Minibinder design against RNA 2',3'-cyclic phosphodiesterase

The target is RNA 2',3'-cyclic phosphodiesterase from a Deltaproteobacteria bacterium.

Target sequence: MKTLRLFIAIPLEPDLKEAISKIQGLLKRRNEGVRWVNPEGFHLTLKFLGNTPQEKVPQIEEAMRKALAPFRPFNVLIKGTGAFPSLKKARVLWVGIEDKRSQLKEMFKSLEKHLQKLGFPMEDKPFKPHITLGRIKNLKSIEFPEELEDQEVGVLEVKEVILFKSELKPEGAEYHPLIKVSLGGNEDER

Starting binder sequence: MSRDELARRLREQGIKGRQYDAQSQEMELRNMYRQAGIFYRRLARGGDLSAQDRRLAEQILINLE

A model of the two together, with the target as the first chain:
Amino acid sequence: MKTLRLFIAIPLEPDLKEAISKIQGLLKRRNEGVRWVNPEGFHLTLKFLGNTPQEKVPQIEEAMRKALAPFRPFNVLIKGTGAFPSLKKARVLWVGIEDKRSQLKEMFKSLEKHLQKLGFPMEDKPFKPHITLGRIKNLKSIEFPEELEDQEVGVLEVKEVILFKSELKPEGAEYHPLIKVSLGGNEDER
Amino acid sequence: MSRDELARRLREQGIKGRQYDAQSQEMELRNMYRQAGIFYRRLARGGDLSAQDRRLAEQILINLE
């Protein structure tokens, strides 16, 4: 049985990727031992499906289209930096998302509901949208310039959601889009 | 790499992942740790990994170790 490593994410426009890469560059100069994400691969993950039989892709596409049908394009603010679990014991470095109207959270919940019917378990942790900048193999303390904590980086227009295939390589993951779902505009054009 | 060495390394990453899983919302990393655990348990039960699964297991270890 052939499997694909799948996830669902919001893509970023090149200008926003460049803005985020500048933030990443500031951190690179101050911190060693980080496996930095290639800026070409920056994205906002909504759901990581993991190792999935290739035969399920059509059902996943259908679930995505149903889950996303009620949503229209909206904006969120890319703001702030941080680490998981903490700056003192960082495993993941990220830039944050300000989702004041909870539109992104509601979209995430809709995806979870529809994908659960296909056997994909719901997340047992709070949804915390972010864009990963880098990963650290061994926990370490990270030096963050204080001004980056609340830095506004740009605006993300959420208008498309993509099913990606992830291919793990020694230098990190490569991402390949498989299915693109545009968020609904007004279909009633008369 | 021998079956026993692969299983040992997968077990170590699965254990490490359990310790940090509750504190991280980075889903891809969590998936790598969980998948390492799944592969370890399959080997521990006397099963084997397909060629595709063995390649994935090895890439997961490279990315986590």

All structures and binding effects described here are computed predictions, not measurements.

Mutant 1 is R30F/L64V. The binder's R30, in helix 2, forms salt bridges with target E123 and D124 and lies against the like-charged K125, while L64, in helix 3, only grazes target R91 and K137. With R30F/L64V, the binder is predicted to hold the target far less firmly than the starting design does. F30 finds no lasting partner, and V64 just brushes K137. An aromatic ring may suit this charged patch poorly, or the β-branched valine may unsettle helix 3; the pair does not separate these explanations.

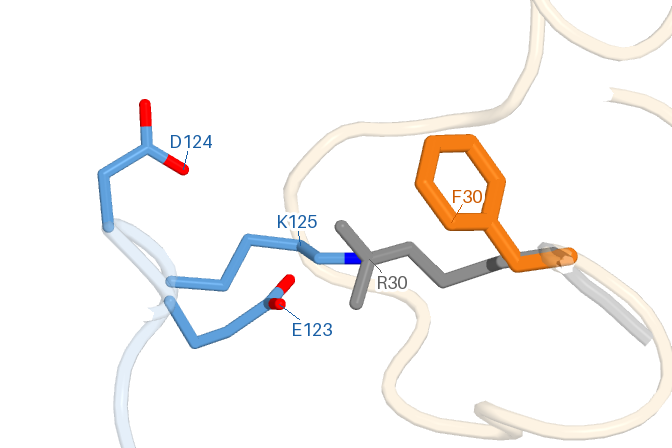
R30F beside target E123, D124 and K125, with the old side chain in gray, the new one in orange and target residues in blue. These views use one predicted model apiece and draw its polar contacts as dashes; the discussion ignores those that don't recur across predictions.

Mutant 2 is Q23Y/Q25R. The binder's Q23, in helix 1, rests on target P85, and Q25, in the following loop, lies against target F84 and K128. The computed binding verdict for Q23Y/Q25R is much worse. The model cannot place this binder reliably, so there are no new contacts to interpret. Added bulk or a positive charge near the target's lysines could be responsible, but both are conjecture.

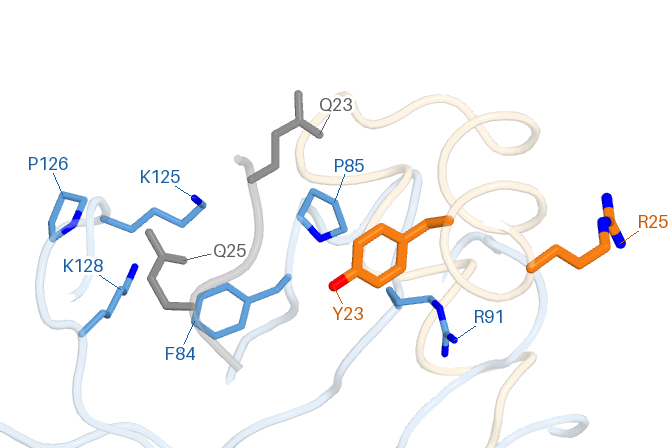
Q23Y/Q25R laid onto the earlier design's pose, with target F84, P85, R91, K125, P126 and K128.

Mutant 3 is E26D/N31D. The binder's loop residue E26 touches target F84 and V92, hydrogen-bonds to T132 and forms a salt bridge with R135. N31, in helix 2, sits against target F48. If E26D/N31D is introduced, binding is expected to improve. D26 gives up F84 but keeps the other partners, and D31 keeps F48 while adding a salt bridge to target R5. Binder E28 also settles against target R135 and Y175, although binder N63 loses its backbone bond to target R35. Another carboxylate in this arginine-rich region is a plausible source of the gain, but neither substitution is tested alone. Both are carried forward in what becomes the current lead.

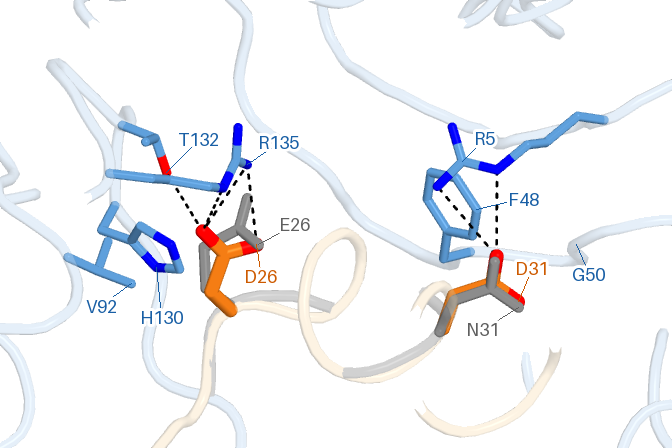
E26D/N31D among target R5, F48, V92, T132 and R135.

Mutant 4 is Y20D/L56V. The binder's Y20, in helix 1, has only marginal contact with target R91, and L56, in helix 3, leans on target N51. Once Y20D/L56V is made, the modelled binder grips the target much more loosely than the current lead does. Neither new residue keeps a consistent contact, and binder K16 now bonds to the backbone of target K137 while sitting near the like-charged R91. Valine may be too short to reach N51, and both new residues are relatively poor helix formers, so either could contribute.

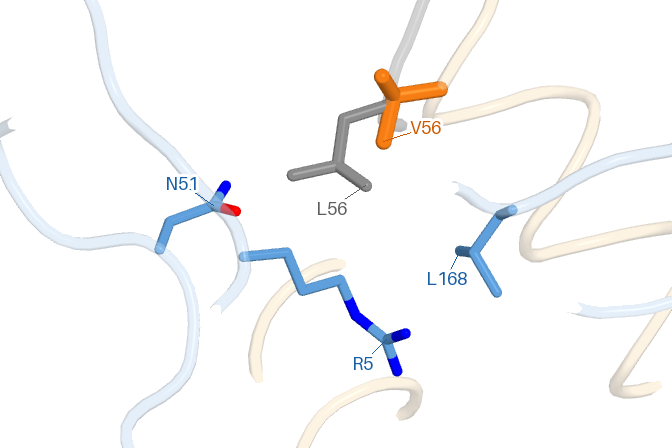
L56V with target R5, N51 and L168.

Mutant 5 is D21F/L56A. The binder's D21, in helix 1, skims target K125, and L56 supplies the contact with target N51. With D21F/L56A, the predicted hold on the target is far weaker. F21 and A56 both stay clear of the target. Binder R30 also loses its salt bridge to target D124, and binder Q52 its bond to the backbone of target T3. Shortening L56 is the feature shared with mutant 4, which suggests that its reach matters, though a second substitution clouds each case.

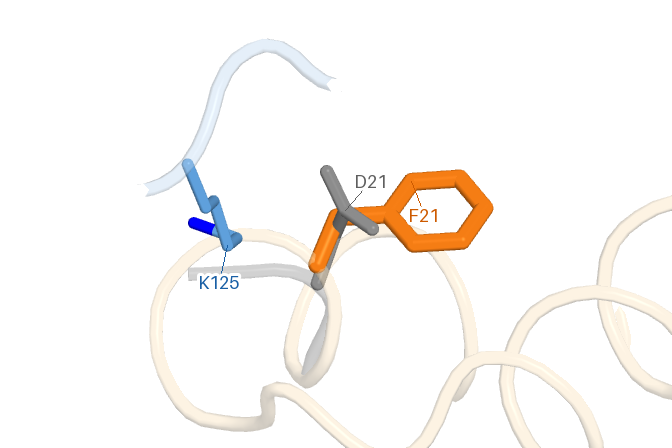
D21F next to target K125.

Mutant 6 is N63D/E65M. The binder's N63, near the end of helix 3, hydrogen-bonds to the backbone of target K169, and the terminal E65 bonds through its own backbone to target K137. The predicted verdict on binding for N63D/E65M is worse. D63 trades K169 for a salt bridge and a backbone bond to target R35, while M65 keeps the K137 bond. Elsewhere, binder E28, M32 and I62 lose their packing against target Y175, L168 and P170, respectively. The new ion pair seems not to repay the looser fit along this stretch, although the removal of the charge at position 65 may also count.

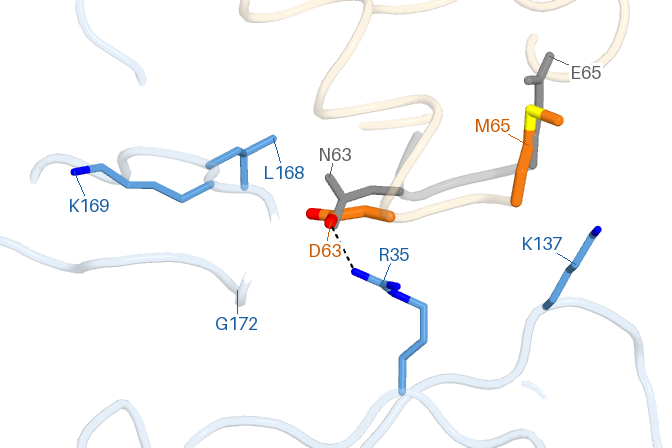
N63D/E65M with target R35, K137, L168, K169 and G172.

Mutant 7 is E28L. In the current lead, the binder's E28, in helix 2, forms salt bridges with target R5 and R135, hydrogen-bonds to Y175 and nestles against F48. If E28L is introduced, binding is predicted to weaken sharply. L28 makes hydrophobic contact with target F7 and F48 but can replace none of the polar interactions. The binder also loses the links from R30 to target D124 and from L56 to target N51. This single substitution points to E28 as an anchor, probably because the surrounding arginines and tyrosine hydroxyl need a carboxylate partner.

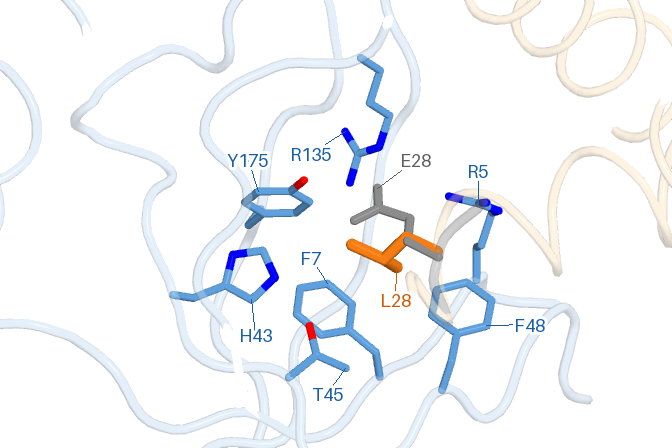
E28L surrounded by target R5, F7, F48, R135 and Y175.

Mutant 8 is R30Q. The binder's R30 still pairs with target E123 and D124 and runs alongside K125. Once R30Q is made, the binder is expected to grip about as tightly as the current lead, which stays in place. Q30 has no persistent target contact, but binder Q25 gains one with target K125, and the backbone of binder E28 bonds to target R5. The salt bridges appear dispensable, perhaps because they are solvent-exposed and offset by repulsion from K125. Their loss alone is therefore unlikely to explain mutant 1, leaving the phenylalanine itself or L64V as suspects.

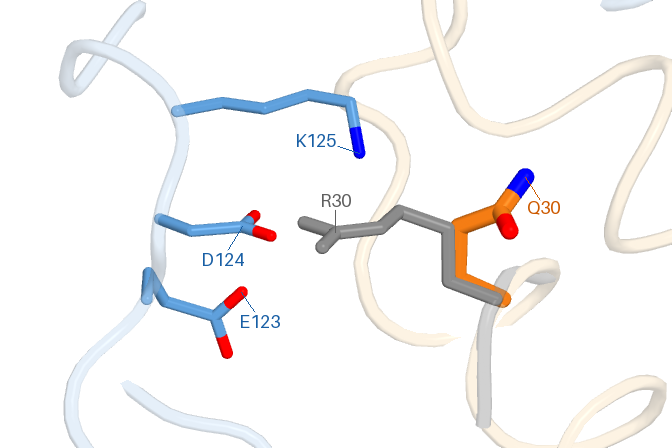
R30Q facing target E123, D124 and K125.

Mutant 9 is N63H. The binder's N63 contributes its hydrogen bond to the backbone of target K169. With N63H, the modelled binder holds the target about as firmly as before, and the substitution is not kept. H63 preserves that bond, adds hydrogen bonds to target R35, and fits against R35, L168 and G172. The extra contacts bring no clear gain. Histidine, like asparagine, can donate a side-chain hydrogen bond, whereas the aspartate of mutant 6 cannot, which may explain why it is tolerated.

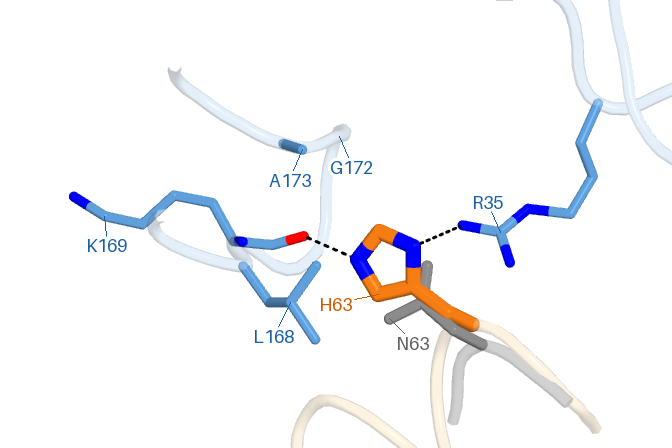
N63H with target R35, L168, K169 and G172.

Mutant 10 is Q59W. The binder's Q59, in helix 3, lies along target L168, K169 and P170. The computed binding verdict for Q59W is worse. W59 reaches target R5, L168 and A173 and bonds to the backbone of K169. Meanwhile binder D31 loses its salt bridge with R5, and binder M27 and E28 lose packing against target T45 and Y175, respectively. The large indole probably wins its own contacts at the expense of the seating of helix 2.

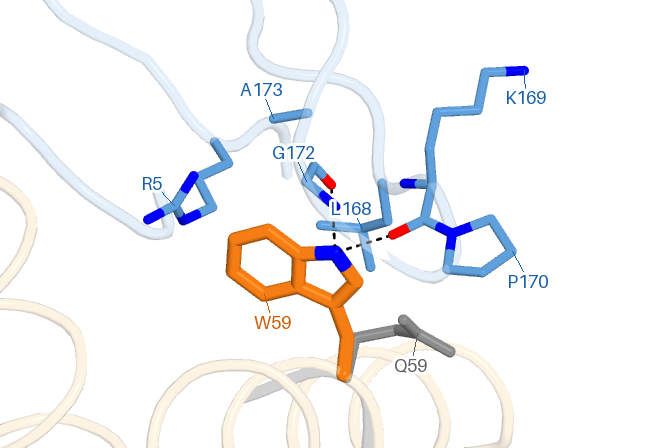
Q59W near target R5, L168, K169, P170 and A173.

Mutant 11 is E28Q/L29N. The binder's E28 engages target R5, R135, F48 and Y175, and its helix 2 neighbor L29 rests against target R91. If E28Q/L29N is introduced, binding is expected to weaken greatly. Q28 keeps the Y175 hydrogen bond and the packing against F48 and R135, but cannot form salt bridges. N29 leaves R91 to hydrogen-bond with R135, and binder M27 slips off target T45. Together with mutant 7, this suggests that position 28 needs the charge as well as the shape of glutamate, though L29N may share the blame.

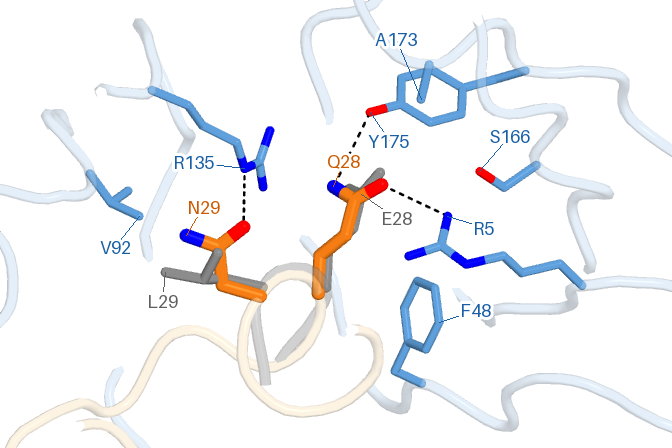
E28Q/L29N with target R5, F48, V92, R135 and Y175.

Mutant 12 is M27Y/Y33L, both in helix 2. The binder's M27 tucks among target T45, L46, K47, F108 and E123, while Y33 lies against target R91 and hydrogen-bonds to it. Once M27Y/Y33L is made, the predicted grip is far looser than that of the current lead. Y27 touches only T45 and F48, L33 falls out of contact, and binder R30 loses target D124 and K125. A rigid ring probably cannot follow the pocket as flexible methionine does, but the effect of Y33L cannot be separated out.

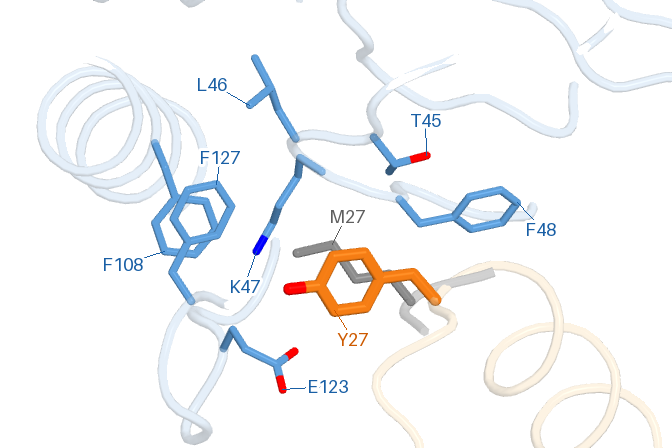
M27Y among target T45, L46, K47, F48, F108 and E123.

Mutant 13 is Y20V. The binder's Y20 sits at the fringe of the interface, just brushing target R91. With Y20V, the binder is predicted to hold the target more firmly. V20 is equally peripheral, so its own contacts do not explain the gain. Binder Q23 now hydrogen-bonds to R91 and touches target L139, and binder Q25 meets target K125. Binder Y33 gives up its bond to R91, and E28 some packing against target R135. Removing the ring may let the end of helix 1 settle closer. The aspartate of mutant 4 also removes it, but adds a charge and comes with L56V. Y20V joins the current lead.

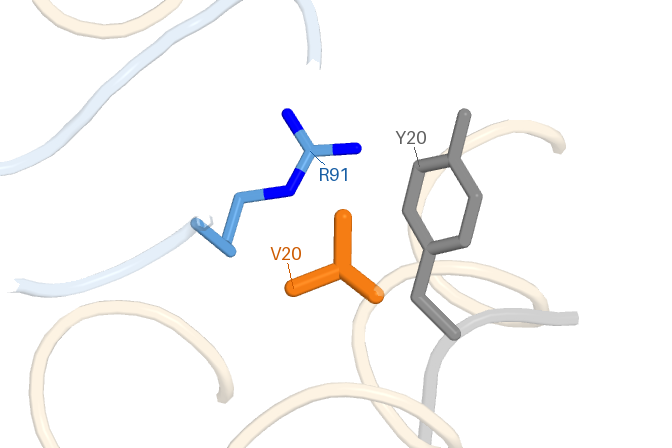
Y20V beside target R91.

Mutant 14 is K16E. The binder's K16, in helix 1, has no regular partner on the target. The modelled verdict on binding for K16E is steady, and the current lead is retained. E16 forms a salt bridge with target R91, while binder D26 loses its hydrogen bond to target T132. The changes may cancel, or an exposed ion pair at the rim may simply be worth little.

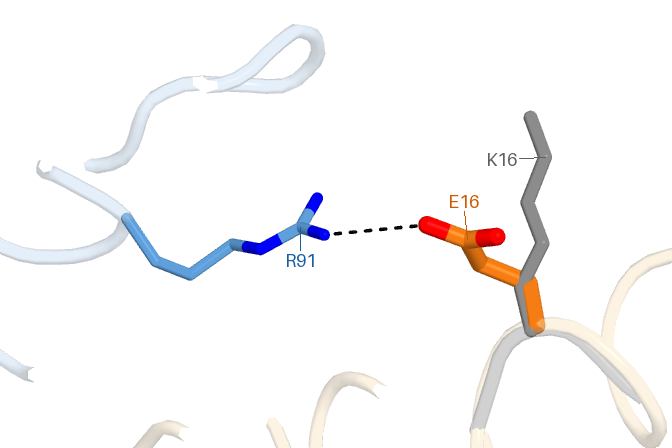
K16E with target R91.

Mutant 15 is Q35I. The binder's Q35, in helix 2, makes only glancing contact with target N51. If Q35I is introduced, binding is predicted to fall substantially. I35 grazes target R5 instead, and binder M27 gains target F48, but the D26 bond to target T132 and the L56 contact with target N51 disappear. The slight contacts at position 35 do not account for so large a loss. A β-branched hydrophobic residue may shift how helices 2 and 3 sit together.

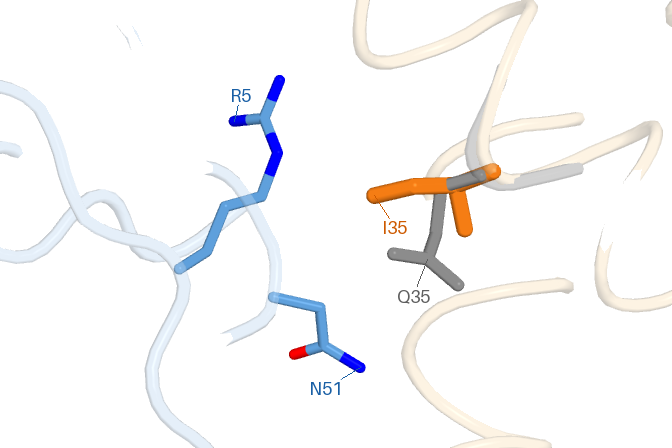
Q35I with target R5 and N51.

The best design overall is mutant 13, which carries Y20V/E26D/N31D. It is predicted to bind better than the starting design, and its interface is modelled with confidence.

Final binder sequence: MSRDELARRLREQGIKGRQVDAQSQDMELRDMYRQAGIFYRRLARGGDLSAQDRRLAEQILINLE

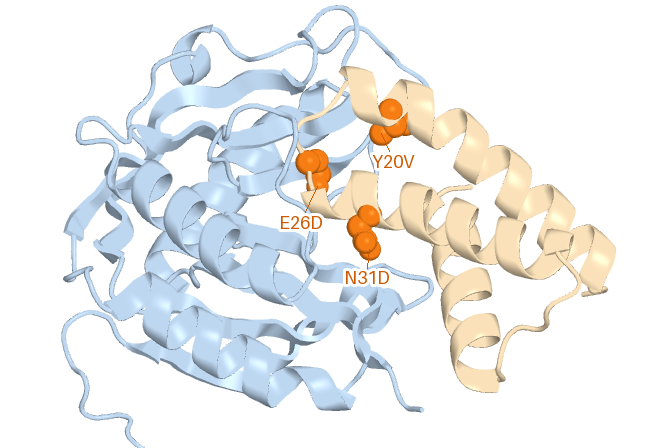
The final complex, with the target in pale blue, the binder in pale orange and the side chains that differ from the start as orange spheres.

The predictions favor an acidic binder core facing the target's arginines. In the final model, binder D26 engages target T132 and R135, E28 engages R135, Y175 and F48, and D31 engages R5 and F48. Glutamate at position 28 has the most direct support. Around this core, the models favor flexible methionine at binder position 27 for the pocket by target T45 to K47, and leucine at 56 to reach target N51, although the evidence for both comes from paired substitutions. They also favor valine over tyrosine at 20, glutamine at 35, and moderately sized polar residues at 59 and 63 along target L168 to P170. Binder Q23, Q25, L29 and Y33 are reasonable to keep, since they change only in pairs predicted to bind much worse.

The predictions argue against neutralizing binder E28, adding a large ring at 59 or placing isoleucine at 35, and less conclusively against shortening L56 or making position 27 aromatic. Salt bridges at the rim, from binder positions 16, 30 and 63, show no clear predicted benefit, and new contacts seem to help only when the core stays seated.